Designing a minibinder for a pyridoxamine 5'-phosphate oxidase family protein

The target is a pyridoxamine 5'-phosphate oxidase family protein from Rhodocyclus.

Target sequence: MAKYTLAAEIRELLNRADSVKTLALLAEDGSPYVIFAPGLHVDDDGRLVYPEAFEHSQLNALLVRAVWFKRPLTVALLAADGRSFQIAATPYKAVISGPLFEHYYRQKQQADAAFSLSTVWLIDALSVSETSDPVRGPASETGRMPLLHLDRIARPASN

Starting binder sequence: SLEEIAEKLLEIYKELVKEYGDPEEVKVSIENGDITAKAEGEDGDVYHRLSAKDALEIIEEAQ

Folding the sequences together gives this model.
Amino acid sequence: MAKYTLAAEIRELLNRADSVKTLALLAEDGSPYVIFAPGLHVDDDGRLVYPEAFEHSQLNALLVRAVWFKRPLTVALLAADGRSFQIAATPYKAVISGPLFEHYYRQKQQADAAFSLSTVWLIDALSVSETSDPVRGPASETGRMPLLHLDRIARPASN
Amino acid sequence: SLEEIAEKLLEIYKELVKEYGDPEEVKVSIENGDITAKAEGEDGDVYHRLSAKDALEIIEEAQ
């Protein structure tokens, strides 16, 4: 089975400290749940990794449910250069002990002696799409904006 | 009962863990009224704790 692999550029952007990263999931009531995830990164094996500090956080609970219900999540990535991307993904492992957990435990311990680590989440990327407008220029703004100006409250075209 | 729920969850969990690797051991147990699913694997122990309510929802959707 061919597994989707994040392109090298996306992996590099995810790992930059100046990139903004979010996780978006559906809450139990069907509303969107969105949280900034600065610890989200790609490891040397190309896996999306999120170190969760608190077992009882709402995010942790939603990730557990997403594994069991096979629900997707979305990563929004905003690079420092203004490009943005949407990464469709699904969590698949909640690692709580062993060599991988110890690796992140020691990393956080070195950064903050009062740190917490409950769970190391492994997440499979499924696809990536760029959501930013084309590079800045007169044509790029008008080419993207005419329908938005006419549809000021309407949903953007997609798919 | 919780025991019946745990048995059904074990079957569902076995299928889930196949998708991300073959853990050496898969267990589902009951602790303080919660259901814990655990697997041992190459990256370490994987573990999920579920309320009885969440477990029932998972079983219902899997059918």

All structures and changes in binding described here are computed predictions, and none has been checked by experiment.

Design 1. Leu50Ile alters a residue in the binder's third strand that packs against the target's Trp68. The design ranks about level with the starting binder, which remains the reference. Ile50 also rests on Trp68, and binder His48 picks up target Val67. Either aliphatic shape seems able to cover this part of the ring.

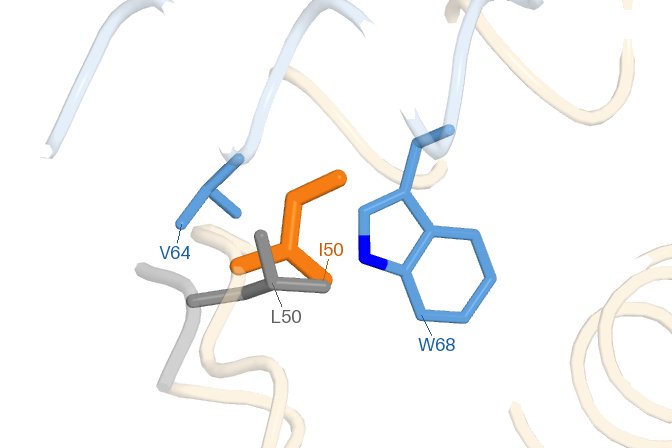
Leu50Ile near target Val64 and Trp68, with the old side chain in gray, the new one in orange and the target's residues in blue. Each close-up shows one of several predicted models, with close polar atoms joined by dashes; the description keeps to bonds found in a majority of the models.

Design 2. Tyr47Met is on the same strand, where the tyrosine makes a backbone-to-backbone hydrogen bond with target Ala94 and lies against Ile96. The mutation is predicted to stabilize the complex and enters the reference. Met47 keeps both interactions, while binder His48 gains contact with target Val67 and a hydrogen bond to Trp68. A slimmer, flexible side chain may let the strand settle better against the target.

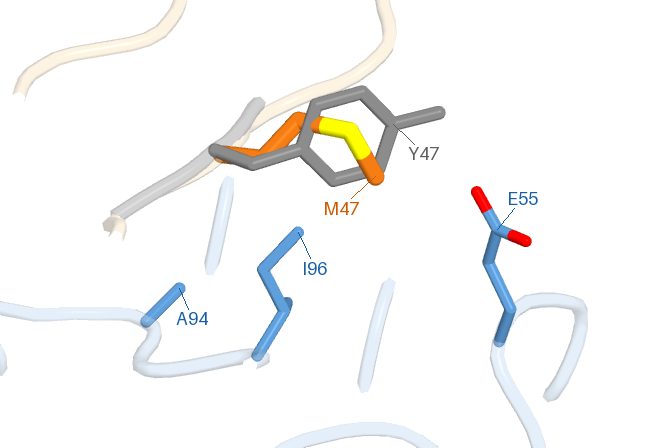
Tyr47Met with target Glu55, Ala94 and Ile96.

Design 3. Asp54Ile replaces an acid in the binder's second helix that forms a salt bridge with target Arg65 but also sits near the like-charged Glu28. The design ranks far worse and is dropped. No reliable pose emerges, so its contacts cannot be described. The pairing with Arg65 plausibly matters more than any repulsion from Glu28.

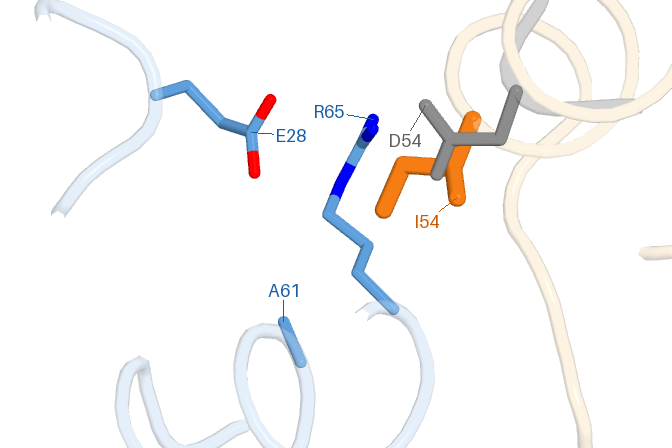
Asp54Ile with target Glu28, Ala61 and Arg65.

Design 4. Asp54Arg reverses the charge of that same binder residue, close to target Glu28 and Arg65. The predicted loss is large, and Asp54 stays. Again the binder cannot be placed with confidence. Arginine could complement Glu28 but would repel Arg65, and the two results together suggest that this position needs its negative charge.

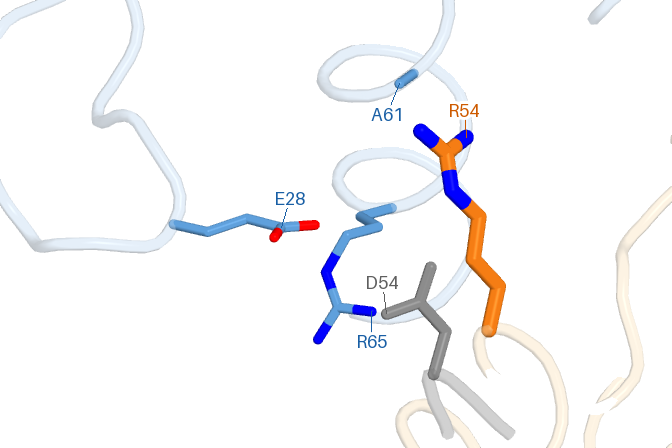
Asp54Arg with target Glu28, Ala61 and Arg65.

Design 5. Ile58Tyr changes a second-helix residue that packs against target Trp68 and Phe69. The modelled interaction gets much weaker, so the reference stands. Tyr58 touches both rings and adds a hydrogen bond to the backbone of Trp68, but binder Ile12 loses its contact with that tryptophan. The larger side chain probably disturbs the packing by more than the new bond can repay.

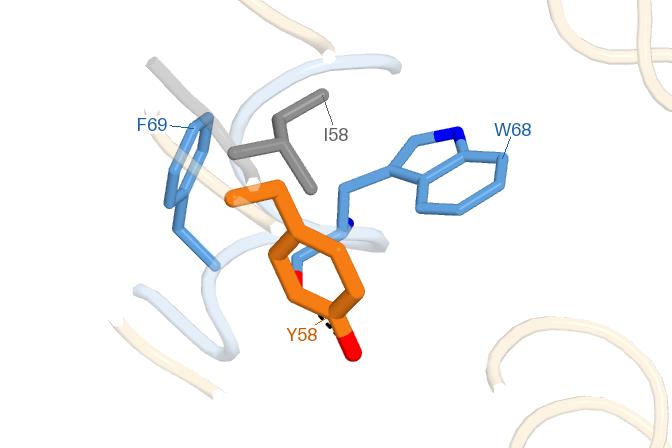
Ile58Tyr with target Trp68 and Phe69.

Design 6. Tyr13Phe removes the hydroxyl from a ring in the binder's first helix that lies against target Trp68. Predicted affinity increases, and Phe13 joins Met47 in the reference. The ring still packs on Trp68, although the salt bridge from binder Glu19 to target Lys70 disappears. The hydroxyl had no hydrogen-bond partner on the target, so a purely nonpolar ring may be easier to bury here.

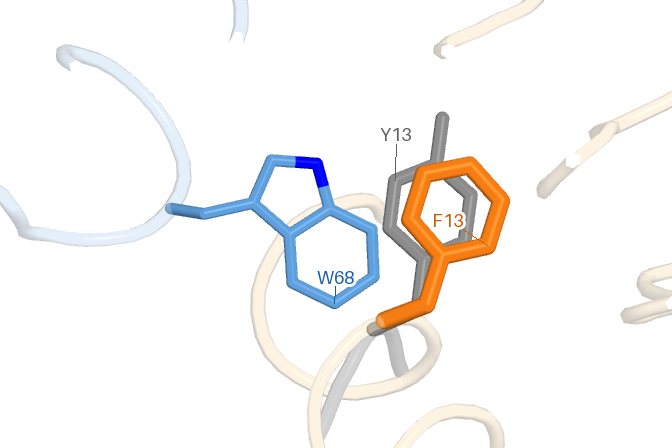
Tyr13Phe with target Trp68.

Design 7. Tyr20Leu lies farther along the first helix, where the tyrosine packs against target Tyr92 and Lys93. The result is a large predicted gain, and the reference now carries Tyr13Phe/Tyr20Leu/Tyr47Met. Leu20 only grazes target Val67 and Tyr92. Elsewhere, binder Glu19 regains its salt bridge with Lys70, Asp22 forms one with Lys93, and Met47 reaches target Glu55, while His48 leaves Val67. The benefit likely comes from removing bulk and letting the binder reseat, since the leucine itself touches so little.

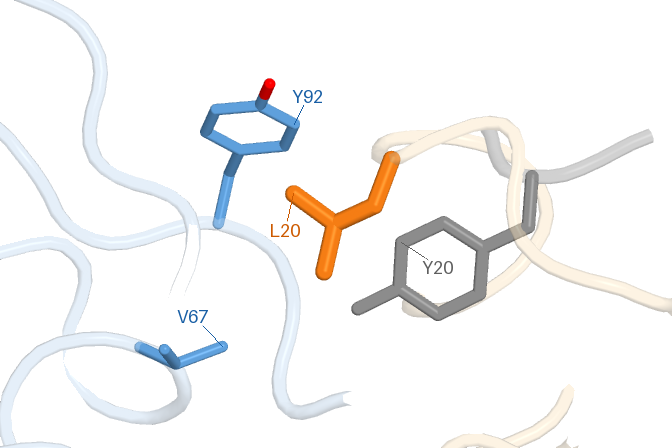
Tyr20Leu with target Val67 and Tyr92, the old binder superimposed on the new pose.

Design 8. Val46Ile adds a methyl group to a third-strand residue that rests on target Lys93. This is predicted to destabilize the complex greatly, and the valine is kept. Ile46 still touches Lys93, as binder Leu20 now does, but the lysine trades its salt bridge with binder Asp22 for one with Asp43, which also pairs with target Arg47. Even a little extra bulk seems to upset the arrangement around Lys93.

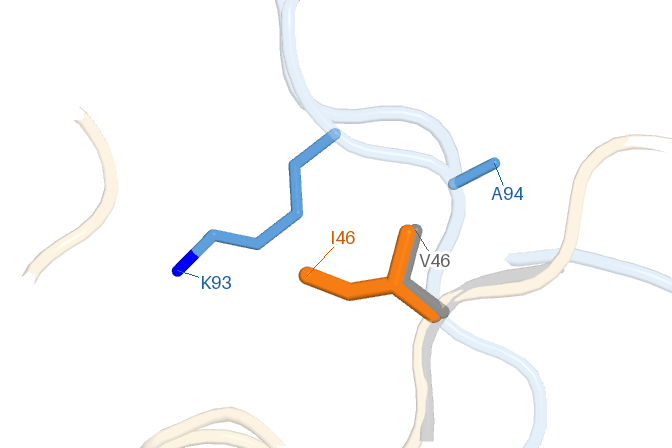
Val46Ile with target Lys93 and Ala94.

Design 9. Ile59Val shortens a second-helix residue that has no persistent contact with the target. The design ranks far below the reference and is set aside. Val59 is also out of contact, yet the salt bridges from binder Glu19 to target Lys70 and from Asp22 to Lys93 both vanish, despite some added packing by binder Leu20 and His48. The effect is presumably indirect, perhaps through looser packing inside the binder.

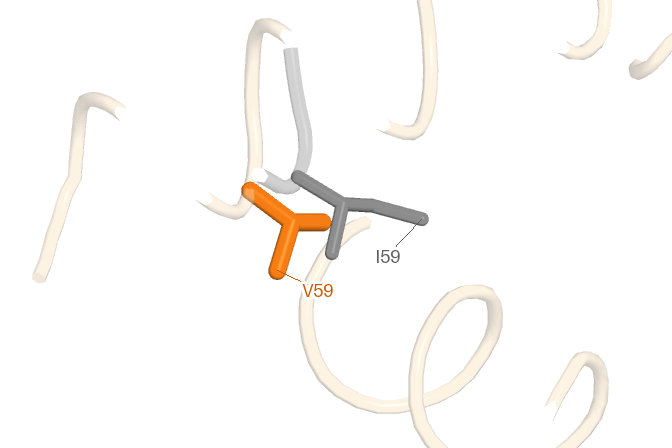
Ile59Val, with no target residue near enough to be drawn.

Design 10. Glu40Ile puts a hydrophobic side chain in place of an acid on the binder's second strand, at a position with no lasting target contact. Predicted affinity decreases sharply, so Glu40 remains. Ile40 finds no partner either. Target Lys93 switches from binder Asp22 to Asp43, and binder Asp45 adds contact with Ser97, while Met47 and Arg49 lose their packing on target Glu55 and His56, respectively. The contacts do not reveal why these shifts occur.

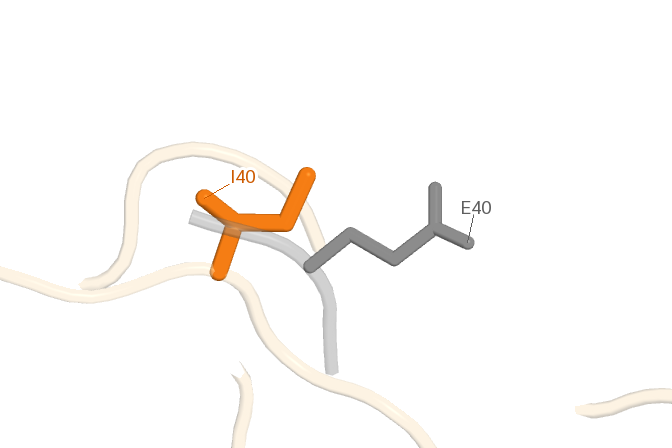
Glu40Ile, with no target residue within drawing range.

Design 11. Lys38Arg keeps the positive charge of a second-strand residue that just brushes target Ile96. The complex is predicted to be much less stable, and the mutation is discarded. Arg38 touches Ile96 just as lightly. Binder Leu20 and His48 gain some packing, while the salt bridge between binder Asp22 and target Lys93 is lost. Nothing at the mutated position accounts for so large a drop.

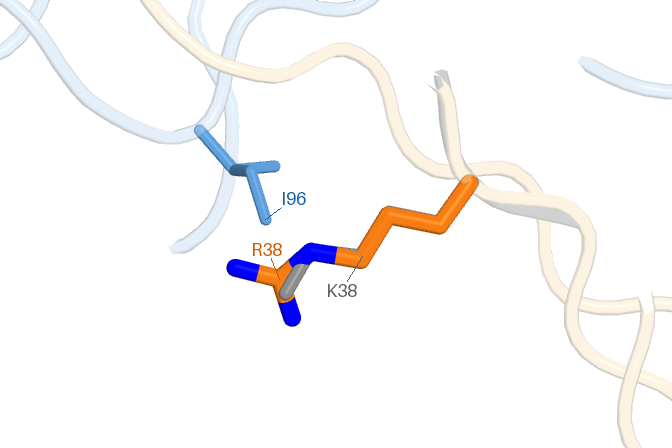
Lys38Arg with target Ile96.

Design 12. Ile35Val trims another second-strand residue, one that does not steadily touch the target. The design ranks worse, and the reference is unchanged. Val35 stays out of contact, but binder Leu9 comes off target Trp68, and the Glu19 and Asp22 salt bridges break, even as binder Leu16 and Leu20 gain contacts. The isoleucine may help hold the binder's first helix in position.

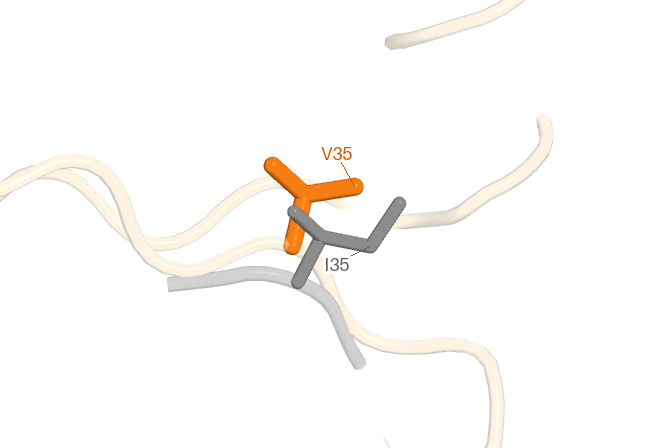
Ile35Val, with no target residue close enough to appear.

Design 13. Glu57Ala truncates a second-helix residue that forms a salt bridge with target Arg65 and packs against Phe69. A large predicted loss follows, and the alanine is not adopted. Ala57 still touches Phe69 but cannot pair with Arg65, and the binder's salt bridges to Lys70 and Lys93 go too. The missing charge is a likely cause, though this mutation removes size as well.

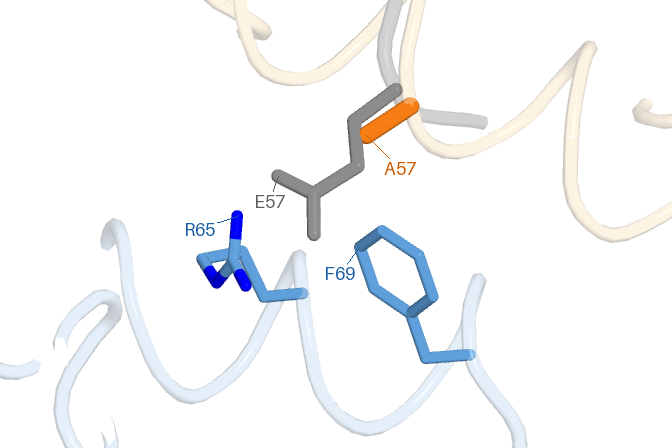
Glu57Ala with target Arg65 and Phe69.

Design 14. Asp45Glu lengthens an acid in the third strand that packs on target Ile96 and makes backbone hydrogen bonds with Ile96 and Ser97. The modelled interaction weakens greatly, leaving Asp45 in place. Glu45 still packs on Ile96 and bonds backbone to backbone with both residues, and a few contacts appear elsewhere. These changes do not explain the loss, though the shorter acid may fit better beside this target loop.

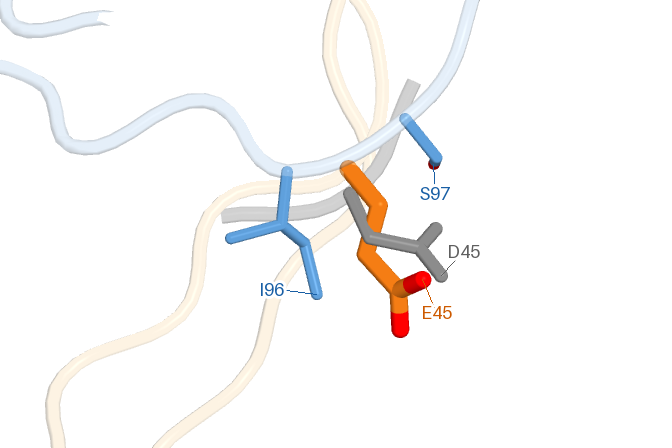
Asp45Glu with target Ile96 and Ser97.

Design 15. Met47Ile alters the binder methionine that packs on target Glu55 and Ile96 and hydrogen-bonds to the backbone of Ala94. It ranks far worse, so Met47 is retained. Ile47 keeps only the Ile96 contact, and binder Arg49 slips off target His56. Both tyrosine and methionine preserve the bond to Ala94, which suggests that branching next to the backbone disturbs the strand pairing here.

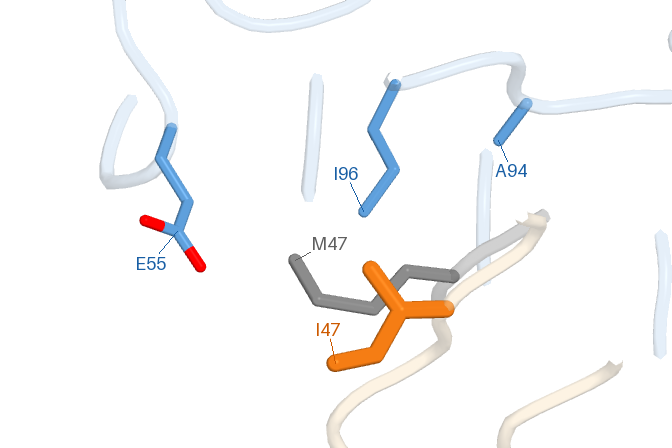
Met47Ile with target Glu55, Ala94 and Ile96.

Design 16. Arg49Lys changes a third-strand residue that forms a salt bridge with target Glu55 and lies against His56. Predicted affinity falls steeply, and the reference keeps its arginine. Lys49 still pairs with Glu55 and packs against it, but no longer touches His56. Binder Met47 loses Glu55, and Asp22 loses Lys93. Charge alone appears insufficient, and arginine's longer reach and flat guanidinium group may be what engages the histidine.

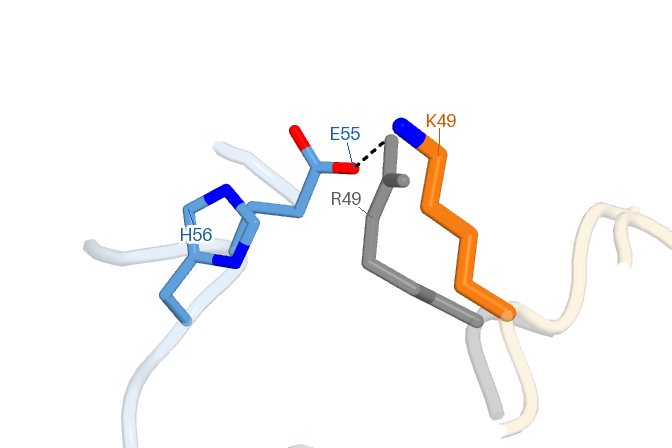
Arg49Lys with target Glu55 and His56.

Design 17. Glu57Met puts an uncharged side chain of similar length at the binder position that pairs with target Arg65 and rests on Phe69. The mutation is predicted to destabilize the complex strongly and is not kept. Like alanine, methionine retains the Phe69 contact while the salt bridge to Arg65 is lost, along with the binder's bridges to Lys70 and Lys93. Since restoring length does not recover the loss, the carboxylate is probably what matters.

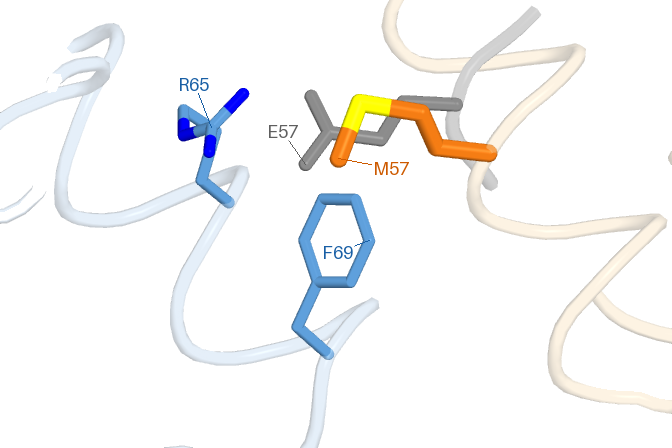
Glu57Met with target Arg65 and Phe69.

The best binder overall is design 7, Tyr13Phe/Tyr20Leu/Tyr47Met. It ranks far better than the starting binder, and its interface is predicted with confidence.

Final binder sequence: SLEEIAEKLLEIFKELVKELGDPEEVKVSIENGDITAKAEGEDGDVMHRLSAKDALEIIEEAQ

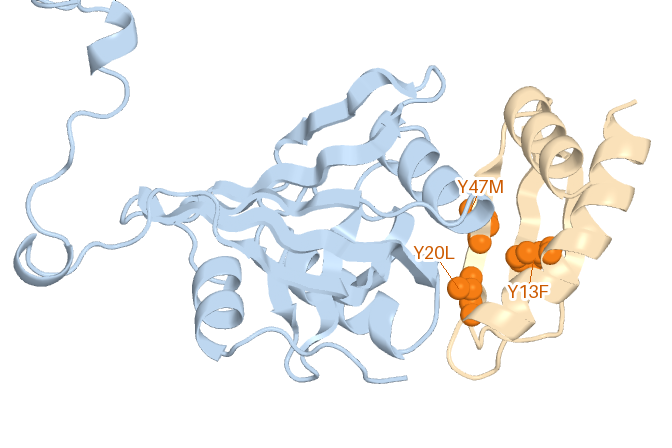
The whole final complex, with the target in pale blue, the binder in pale orange and the side chains that differ from the start as orange spheres.

The predictions favor a close, largely nonpolar fit around the target's Trp68 and Phe69. Binder Leu9, Ile12, Phe13, Leu16, Ala37, His48, Leu50 and Ile58 surround the tryptophan, with His48 also hydrogen-bonding to it. Phenylalanine is preferred to tyrosine at binder position 13, isoleucine to tyrosine at 58, and either leucine or isoleucine serves at 50. Leucine is strongly favored over tyrosine at 20, at the edge of this patch.

They also favor pairing the binder's third strand with the target backbone from Ala94 to Ser97, with aspartate at binder position 45, valine at 46 and methionine at 47. Among the charged contacts, target Arg65 calls for acids at both 54 and 57, and target Glu55 and His56 are better served by arginine than lysine at 49. Binder Glu19 and Asp22 add salt bridges to target Lys70 and Lys93, although these come and go readily.

The changes to avoid, according to the models, are removing either acid facing Arg65, adding bulk at binder positions 46 or 58, and placing isoleucine at 47. Binder Ile35, Lys38, Glu40 and Ile59 hardly meet the target, if at all, yet the replacement tried at each lowers predicted affinity, so neither a conservative mutation nor a position outside the interface can be assumed harmless.